# Antibody Fv variants against a polymerase beta nucleotidyltransferase domain-containing protein

Target sequence: MPRGLNVEPRHWNIIQAILMQEVPDREVRAFGSRVKASAKPHSDLDLVVMGDVALDIATQARLNDAFAESDLPWRVDVVDWATTSEAFRELIQQHTVVLQHGR

Starting Fv: VH: QVQLQQSGPRLVRPSQTLSLTCAISGDSITSSGYSWSWIRQSPSRGLEWLGHTIVYYRGLDDYAVSVKSRITVNPDTSRNQFTLQLNSVTPEDTALYYCARGGWGPGAPDNAFDYWGQGTLVTVSS VL: QSALTQPASVSGSPGQSITISCTGTSSVPRGLGFVSWYQQHPDKAPKVLLYEVSKRPSGVSSRFSGSKSGNTASLTISGLQAEDQADYHCSSIDSGGEQVFGGGTKLTVL

Folding the sequences together gives this model.
């Protein structure tokens, strides 16, 4: 489990499995409360898929469906870096943890 | 060369606590990206993951649902070893017990147990 | 009920290729993306052959290969040899995020 990520060990296994299956070629980072000291038991997990090419609609749908159907006890919000405003990118970059490097 | 050496009693009475130790050489229990697991094997249930400790990050632990009320996995960083304690054992806990190193993050062999101890056959009987 | 289903036994002749399947049940509905494979000879600890479906650790023969399609992972052993006679276990993660093993497959080399 990456240092700085505040999730339970078994939830990390679920997160990894979904990312490896649905977006194995992309770098993915966590941001928000789960990478800060402010995480609460039911806090959302905020993810950003890195890269300059937007995810296609089918891939984004599969990724969202995989998280929604999983046994994770909180919501997972997935942000696409390629379509995110510069202002929001600056907020994200303040504190991130790499979850997957991509192929 | 990483080696895991197990020790502990081979006979335990029902209702007692099963305790096993796994000593690590050629690696540190604090190595980034690894977890330290106990896994058991029986003819009826095959291989079963029991639990692990993740020392390199916050000393986290996690346990299989089937045993979580009775199990503790404790690291000892000063001795570079970790222990299994399984309370209130019954004959159903008779098995061959292994310790193993597992990959657990970017840059490690994820969800793979790449080094195993030699195994300790533990019999639970009166 | 195992989250991962393997055939109880398979057999092959020296020089042949054989494949062992590992299928996720309802407990592994998306075939969670991590499958590892272990070889176990009698009275020995398991030894990892493959991780992350198809990655081979240093020192493992290239005769062992892995693939995944849908909810089924496969271990293929090419150029079958007498020393390949062993038990083979797959492992992955169930829907609750817990490490699980398949029931194991006994390979007999005729």
């Amino acid at each position: 489990m990456p240092r700085g990520l505040n999730v339970e060990p078994r939830h990390w296994n679920i997160i990894q499995a979904i990312l490896m299956q649905e977006v194995p070629d992309r770098e993915v980072r966590a941001f928000g409360s789960r990478v800060k000291a402010s995480a609460k038991p039911h806090s959302d997990l905020d993810l950003v898929v890195m890269g300059d090419v937007a995810l296609d609609i089918a891939t984004q749908a599969r990724l969202n469906d995989a998280f929604a159907e999983s046994d994770l006890p909180w919501r997972v919000d997935v942000v696409d870096w390629a379509t995110t405003s510069e202002a929001f990118r600056e907020l994200i970059q303040q504190h991130t943890v790499v979850l997957q490097h991509g192929r | 060369q990483v080696q895991l050496q197990q020790s502990g009693p081979r006979l335990v009475r029902p209702s007692q606590t099963l305790s096993l130790t796994c000593a690590i050489s050629g690696d540190s229990i604090t190595s980034s990206g690894y977890s330290w697991s106990w896994i058991r094997q029986s003819p009826s249930r095959g291989l079963e993951w029991l639990g692990h400790t993740i020392v390199y990050y916050r000393g986290l632990d996690d346990y299989a649902v089937s045993v979580k009320s009775r199990i503790t996995v404790n690291p000892d960083t000063s001795r570079n070893q970790f222990t299994l304690q399984l309370n209130s054992v019954t004959p159903e806990d008779t098995a061959l017990y292994y310790c193993a190193r597992g990959g657990w993050g970017p840059g490690a062999p994820d969800n793979a147990f790449d080094y195993w101890g030699q195994g300790t056959l533990v019999t639970v009987s009166s | 009920q195992s989250a991962l289903t393997q055939p109880a036994s398979v057999s092959g002749s020296p020089g042949q290729s054989i494949t062992i399947s590992c299928t996720g049940t309802s407990s592994v509905p998306r075939g969670l993306g991590f499958v590892s494979w272990y070889q176990q000879h009698p009275d020995k600890a398991p030894k990892v052959l493959l991780y992350e479906v198809s990655k081979r650790p240093s020192g493992v023969s290239s005769r062992f290969s892995g693939s995944k399609s849908g909810n089924t992972a496969s271990l293929t052993i090419s150029g079958l040899q007498a020393e390949d006679q062993a038990d083979y276990h797959c492992s992955s993660i169930d829907s609750g995020g817990e490490q699980v093993f398949g029931g194991g497959t006994k390979l007999t080399v005729l």

The site on the target, a polymerase beta nucleotidyltransferase domain-containing protein, centred on the N-terminal loop (M1 to V7) and the following helix (P9 to Q21). Target A66, E69, D71 and L99 to H101 also lay at the site. Numbering is sequential along each chain, not by an antibody scheme. All structures, and all judgments of stronger, weaker or unchanged binding, were computed rather than measured. Each candidate was compared with its parent, the best design up to that point.

## The light-chain loops and CDR-H2

Light-chain R30G left the predicted hold on the target far looser than that of the starting Fv. In CDR-L1, the arginine had formed a salt bridge with target E69, rested against A66 and hydrogen-bonded to Q21 through its backbone. The candidate could not be placed reliably on the target. Glycine removes the side chain and makes a loop more flexible, and either effect may have contributed.

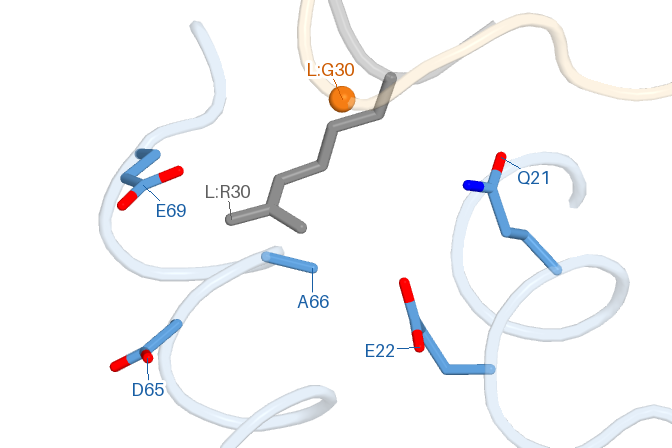
Light-chain R30G is overlaid on the parent's pose near target Q21, A66 and E69, with the old side chain gray, the new one orange and target residues blue. Dashes in these pictures mark polar contacts in a single prediction; some don't hold up in repeat predictions, and the text doesn't count them.

Heavy-chain Y56Q was set against the same parent, and its computed binding was far inferior. This CDR-H2 tyrosine had lain against target R3 and hydrogen-bonded to the backbone of M1. No dependable pose emerged with glutamine, which can form hydrogen bonds but probably lacked the reach and flat surface of the ring.

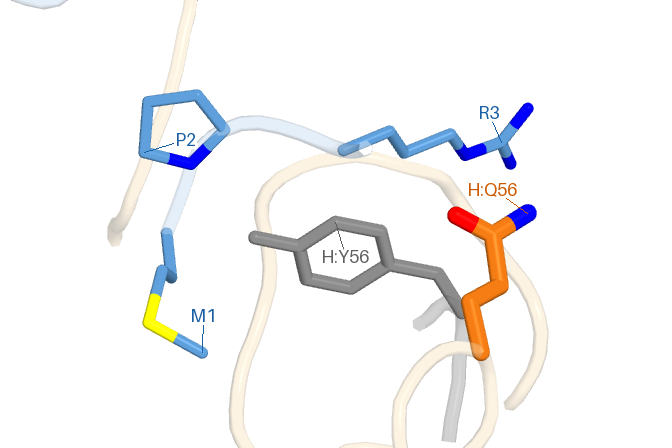
Heavy-chain Y56Q is overlaid on the parent's pose beside target M1, P2 and R3.

As for heavy-chain Y56I, the Fv ended up binding far worse in the model, again with an uncertain placement. Isoleucine is nonpolar but offers neither a ring for target R3 nor a hydroxyl for M1. Together, the two replacements suggested that neither polarity nor hydrophobicity alone could stand in for tyrosine.

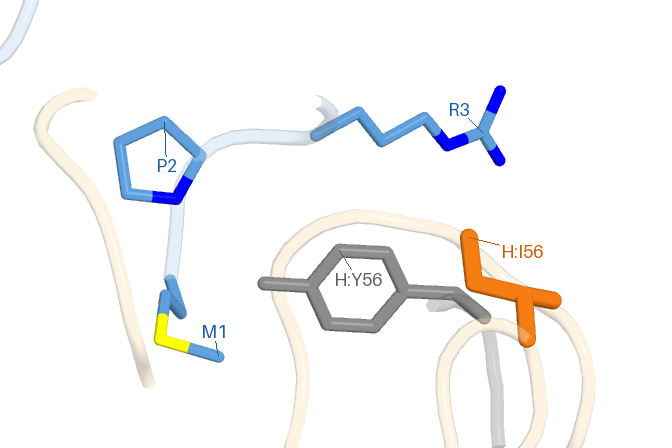
Heavy-chain Y56I is superimposed on the parent's pose with target M1, P2 and R3.

With light-chain L32Y, binding was predicted to be far poorer. The CDR-L1 leucine had only grazed target Q21, so lost contacts did not explain the result, and the candidate gave no trustworthy complex. The larger ring may have crowded the loop or the target helix.

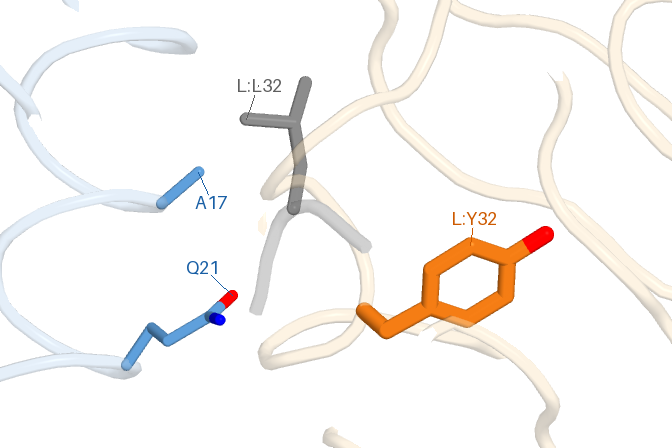
Light-chain L32Y is laid onto the parent's pose near target A17 and Q21.

Once edited by light-chain G97T, the Fv was expected to bind much less strongly. The backbone of this CDR-L3 glycine had hydrogen-bonded to target N13, whereas the candidate had no well-defined binding position. A branched side chain may not have fitted so close to the helix.

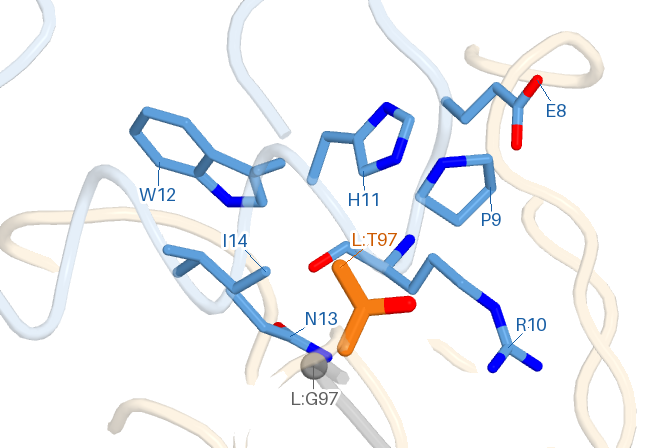
Light-chain G97T is overlaid on the parent's pose alongside target E8 to I14.

## The heavy-chain rim and CDR-L3

The heavy-chain S32D candidate looked like a better binder than the parent in the prediction. Serine in CDR-H1 had made only marginal contact with target R3, whereas aspartate formed a salt bridge with it. The backbone of heavy-chain Y56 also gained a hydrogen bond to R3. Pairing the arginine with a negative charge plausibly accounted for the improvement, and S32D was carried forward.

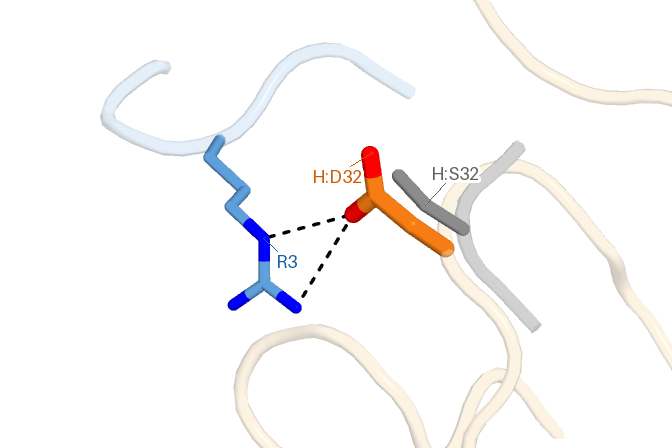
Heavy-chain S32D is shown with target R3.

Heavy-chain P106T left the modelled hold on the target about as it was. The CDR-H3 proline had rested on target H101, but threonine made no consistent contact. Heavy-chain W104 also lost its backbone hydrogen bond with target M1 and its packing against M1 and P9, while light-chain E98 gained packing against target R10. The contacts did not explain why these losses cost so little. Proline was retained.

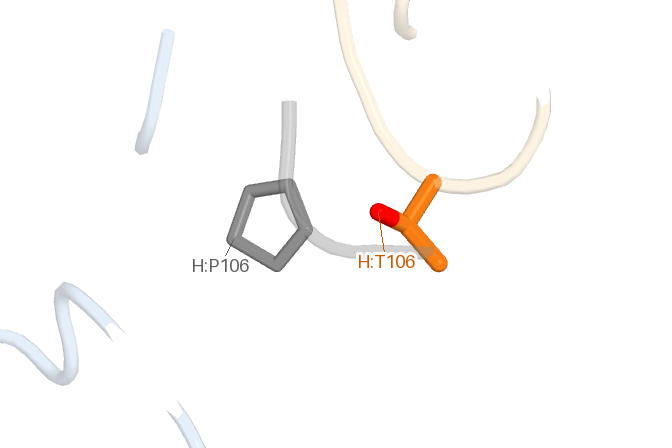
Heavy-chain P106T is shown with the parent laid onto the candidate's pose and no target residue near enough to draw.

When light-chain G97Q was compared with the parent, its predicted binding proved far inferior. No reliable complex was obtained in which to look for the former hydrogen bond to target N13. Glutamine lacks threonine's branching next to the backbone, so branching alone was unlikely to be the difficulty here.

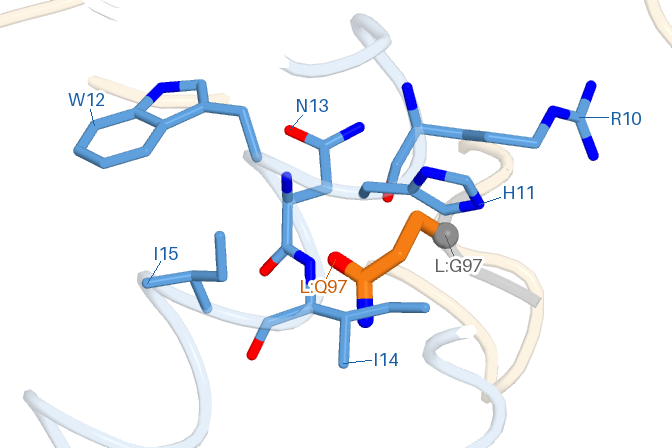
Light-chain G97Q is superimposed on the parent's pose beside target R10 to I15.

With heavy-chain H52Y, the modelled Fv ended up binding about as well as before. In CDR-H2, histidine had just brushed target P9, whereas tyrosine packed against it, and the backbone of light-chain G96 gained a hydrogen bond to target R10. Aromatic rings often pair well with proline, but the added contacts brought no clear benefit, and the parent was kept.

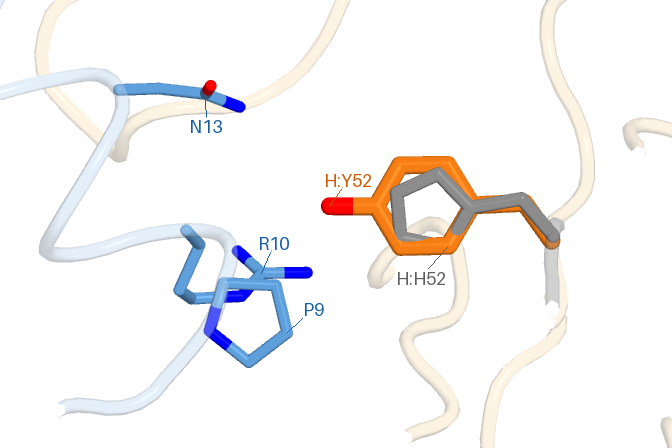
Heavy-chain H52Y is shown with target P9, R10 and N13.

Light-chain G97S was predicted to make binding far poorer. Glycine had brought its backbone within bonding distance of target N13, yet even the small serine left the pose unresolved. All three replacements were consistent with a position that had no room for a side chain, or that needed a backbone conformation favorable only to glycine.

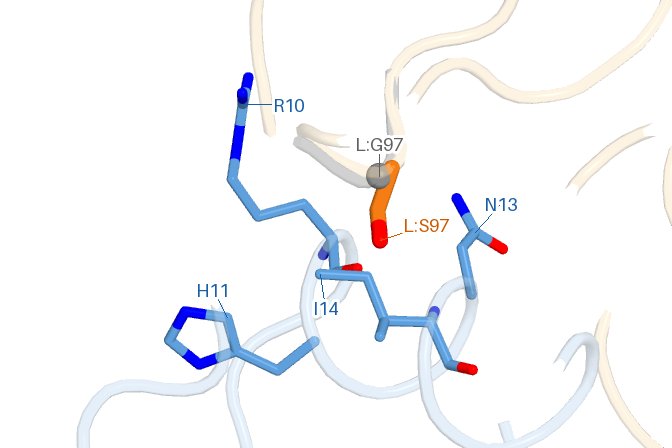
Light-chain G97S is laid onto the parent's pose near target R10, H11, N13 and I14.

## CDR-H1 and target R3

An Fv carrying heavy-chain D32I was expected to bind much less strongly than the parent. Isoleucine cannot reproduce the aspartate's salt bridge with target R3, and the candidate could not be positioned with confidence. A bulky nonpolar group was probably a poor neighbor for the charged arginine.

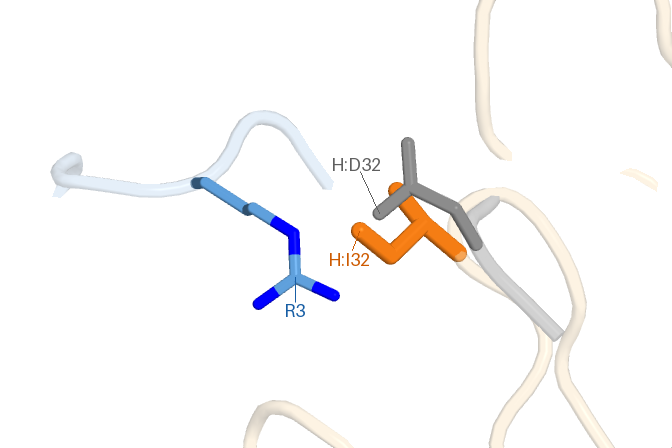
Heavy-chain D32I is overlaid on the parent's pose next to target R3.

Heavy-chain D32E looked like a worse binder than the parent in the model. Glutamate kept the negative charge, but the salt bridge gave way to a glancing contact with target R3. Its extra methylene group presumably displaced the carboxylate, implying that length mattered as well as charge. Aspartate stayed.

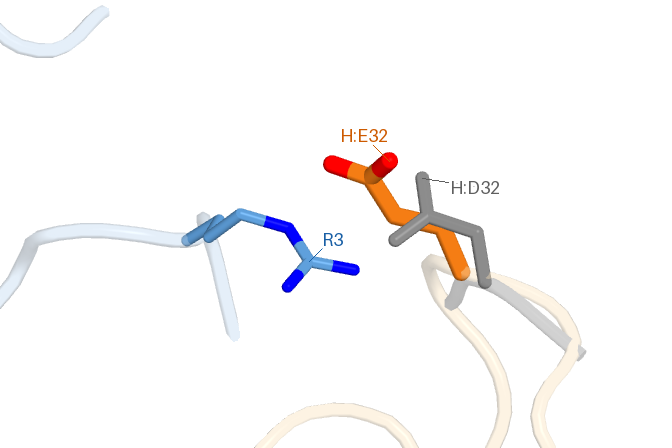
Heavy-chain D32E is shown beside target R3.

## CDR-H3 and CDR-L3

Heavy-chain D110N left the predicted hold on the target tighter. The CDR-H3 aspartate had hydrogen-bonded to target Q16, while asparagine only skimmed it, so the contacts did not explain the gain. One possibility was that a neutral amide cost less to withdraw from water than a carboxylate with no positive partner on the target. D110N joined S32D in the parent.

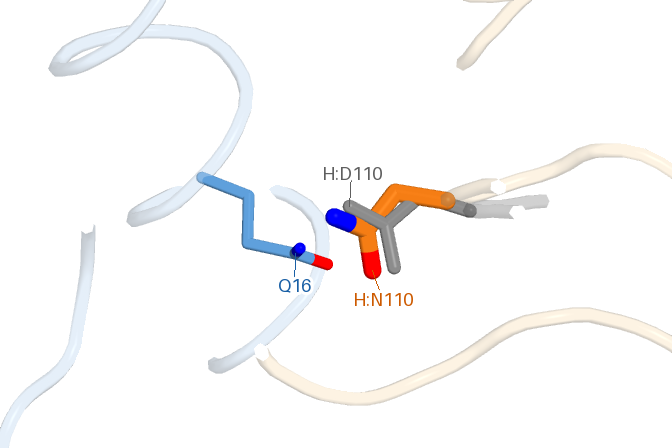
Heavy-chain D110N is shown with target Q16.

Light-chain Q99F was set against this new parent, and its computed binding was superior. The CDR-L3 glutamine had made no persistent target contact, and phenylalanine touched target N13 only lightly. Elsewhere, light-chain K68 gained a hydrogen bond to target Q21, and light-chain E98 gained packing against target R10. The ring may have acted indirectly by supporting the loop. Q99F was carried forward.

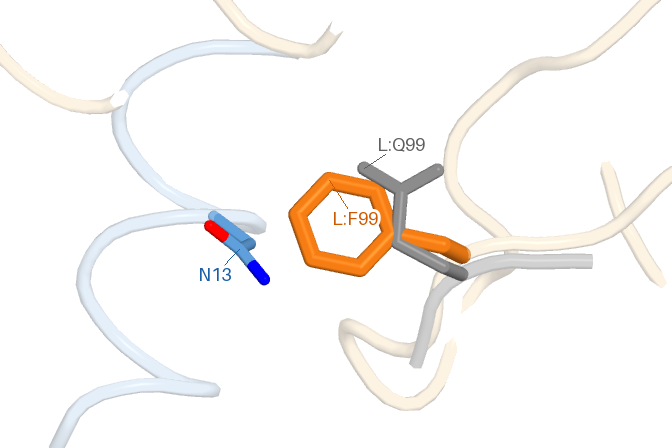
Light-chain Q99F is shown with target N13.

As for light-chain F99S, the Fv ended up binding worse in the prediction. Serine lost the faint contact with target N13. Because both polar residues at this position ranked below phenylalanine, nonpolar or aromatic bulk appeared to be the useful property, and phenylalanine was kept.

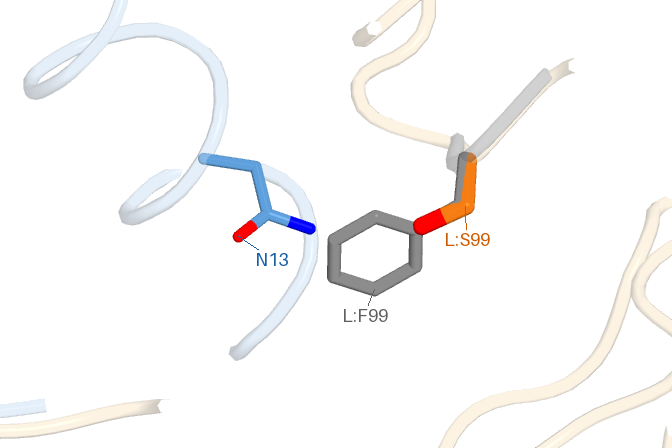
Light-chain F99S is shown near target N13.

With heavy-chain G105E, binding was expected to be better. The CDR-H3 glycine had scarcely reached target M1, whereas glutamate packed against it. Heavy-chain P106 exchanged its contact with target P2 for W12 and H101, and heavy-chain N110 gained a hydrogen bond to target Q16. Heavy-chain I54 lost its packing against target P9, and light-chain K68 lost its bond to target Q21. No salt bridge appeared, so the benefit probably came from packing and a resettled loop. G105E was retained.

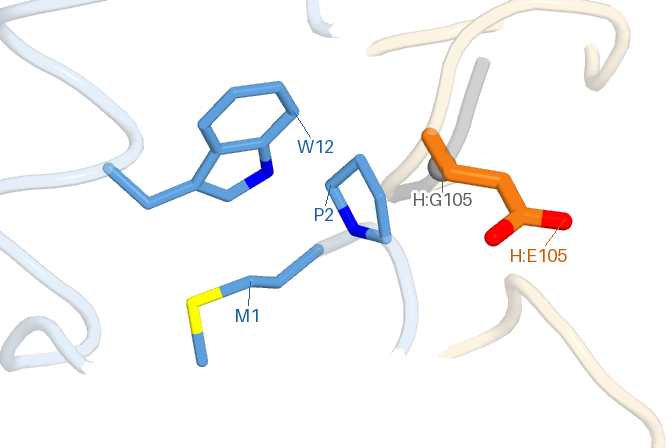
Heavy-chain G105E is shown with target M1, P2 and W12.

## The interface as a whole

The best design combined heavy-chain S32D+G105E+D110N with light-chain Q99F. It was predicted to bind far better than the starting Fv, and its interface was modelled with confidence.

Final Fv: VH: QVQLQQSGPRLVRPSQTLSLTCAISGDSITSDGYSWSWIRQSPSRGLEWLGHTIVYYRGLDDYAVSVKSRITVNPDTSRNQFTLQLNSVTPEDTALYYCARGGWEPGAPNNAFDYWGQGTLVTVSS VL: QSALTQPASVSGSPGQSITISCTGTSSVPRGLGFVSWYQQHPDKAPKVLLYEVSKRPSGVSSRFSGSKSGNTASLTISGLQAEDQADYHCSSIDSGGEFVFGGGTKLTVL

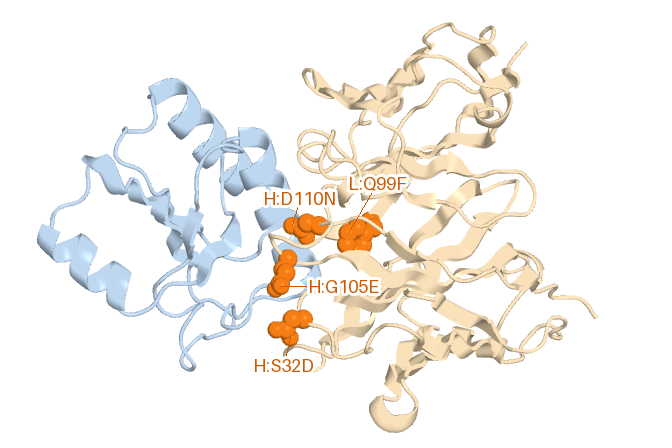
The whole final complex is shown with the target pale blue, the Fv pale orange and the side chains that differ from the start as orange spheres.

Along the target's N-terminal loop, the predictions favored a short acidic side chain at heavy-chain 32 for R3, tyrosine at heavy-chain 56, and a side chain at heavy-chain 105 able to pack against M1, as glutamate did. Near the helix, they favored glycine at light-chain 97, a neutral amide at heavy-chain 110 and an aromatic ring at light-chain 99. Arginine was preferred to glycine at light-chain 30, although in the final model it kept only its packing against target A66.

Other residues carried much of the modelled interface but were never varied. Heavy-chain Y57 lay along the target's N-terminal loop, heavy-chain W104 met target M1, P9, W12 and N13, and light-chain F34 covered target Q16, A17 and M20. The acidic heavy-chain D62 and light-chain E98 both paired with target R10.

Threonine at heavy-chain 106 and tyrosine at heavy-chain 52 were tolerated without clear gain. The predictions disfavored every side chain tried at light-chain 97, tyrosine at light-chain 32, serine at light-chain 99, loss of the ring at heavy-chain 56, and a longer acid or a nonpolar residue at heavy-chain 32.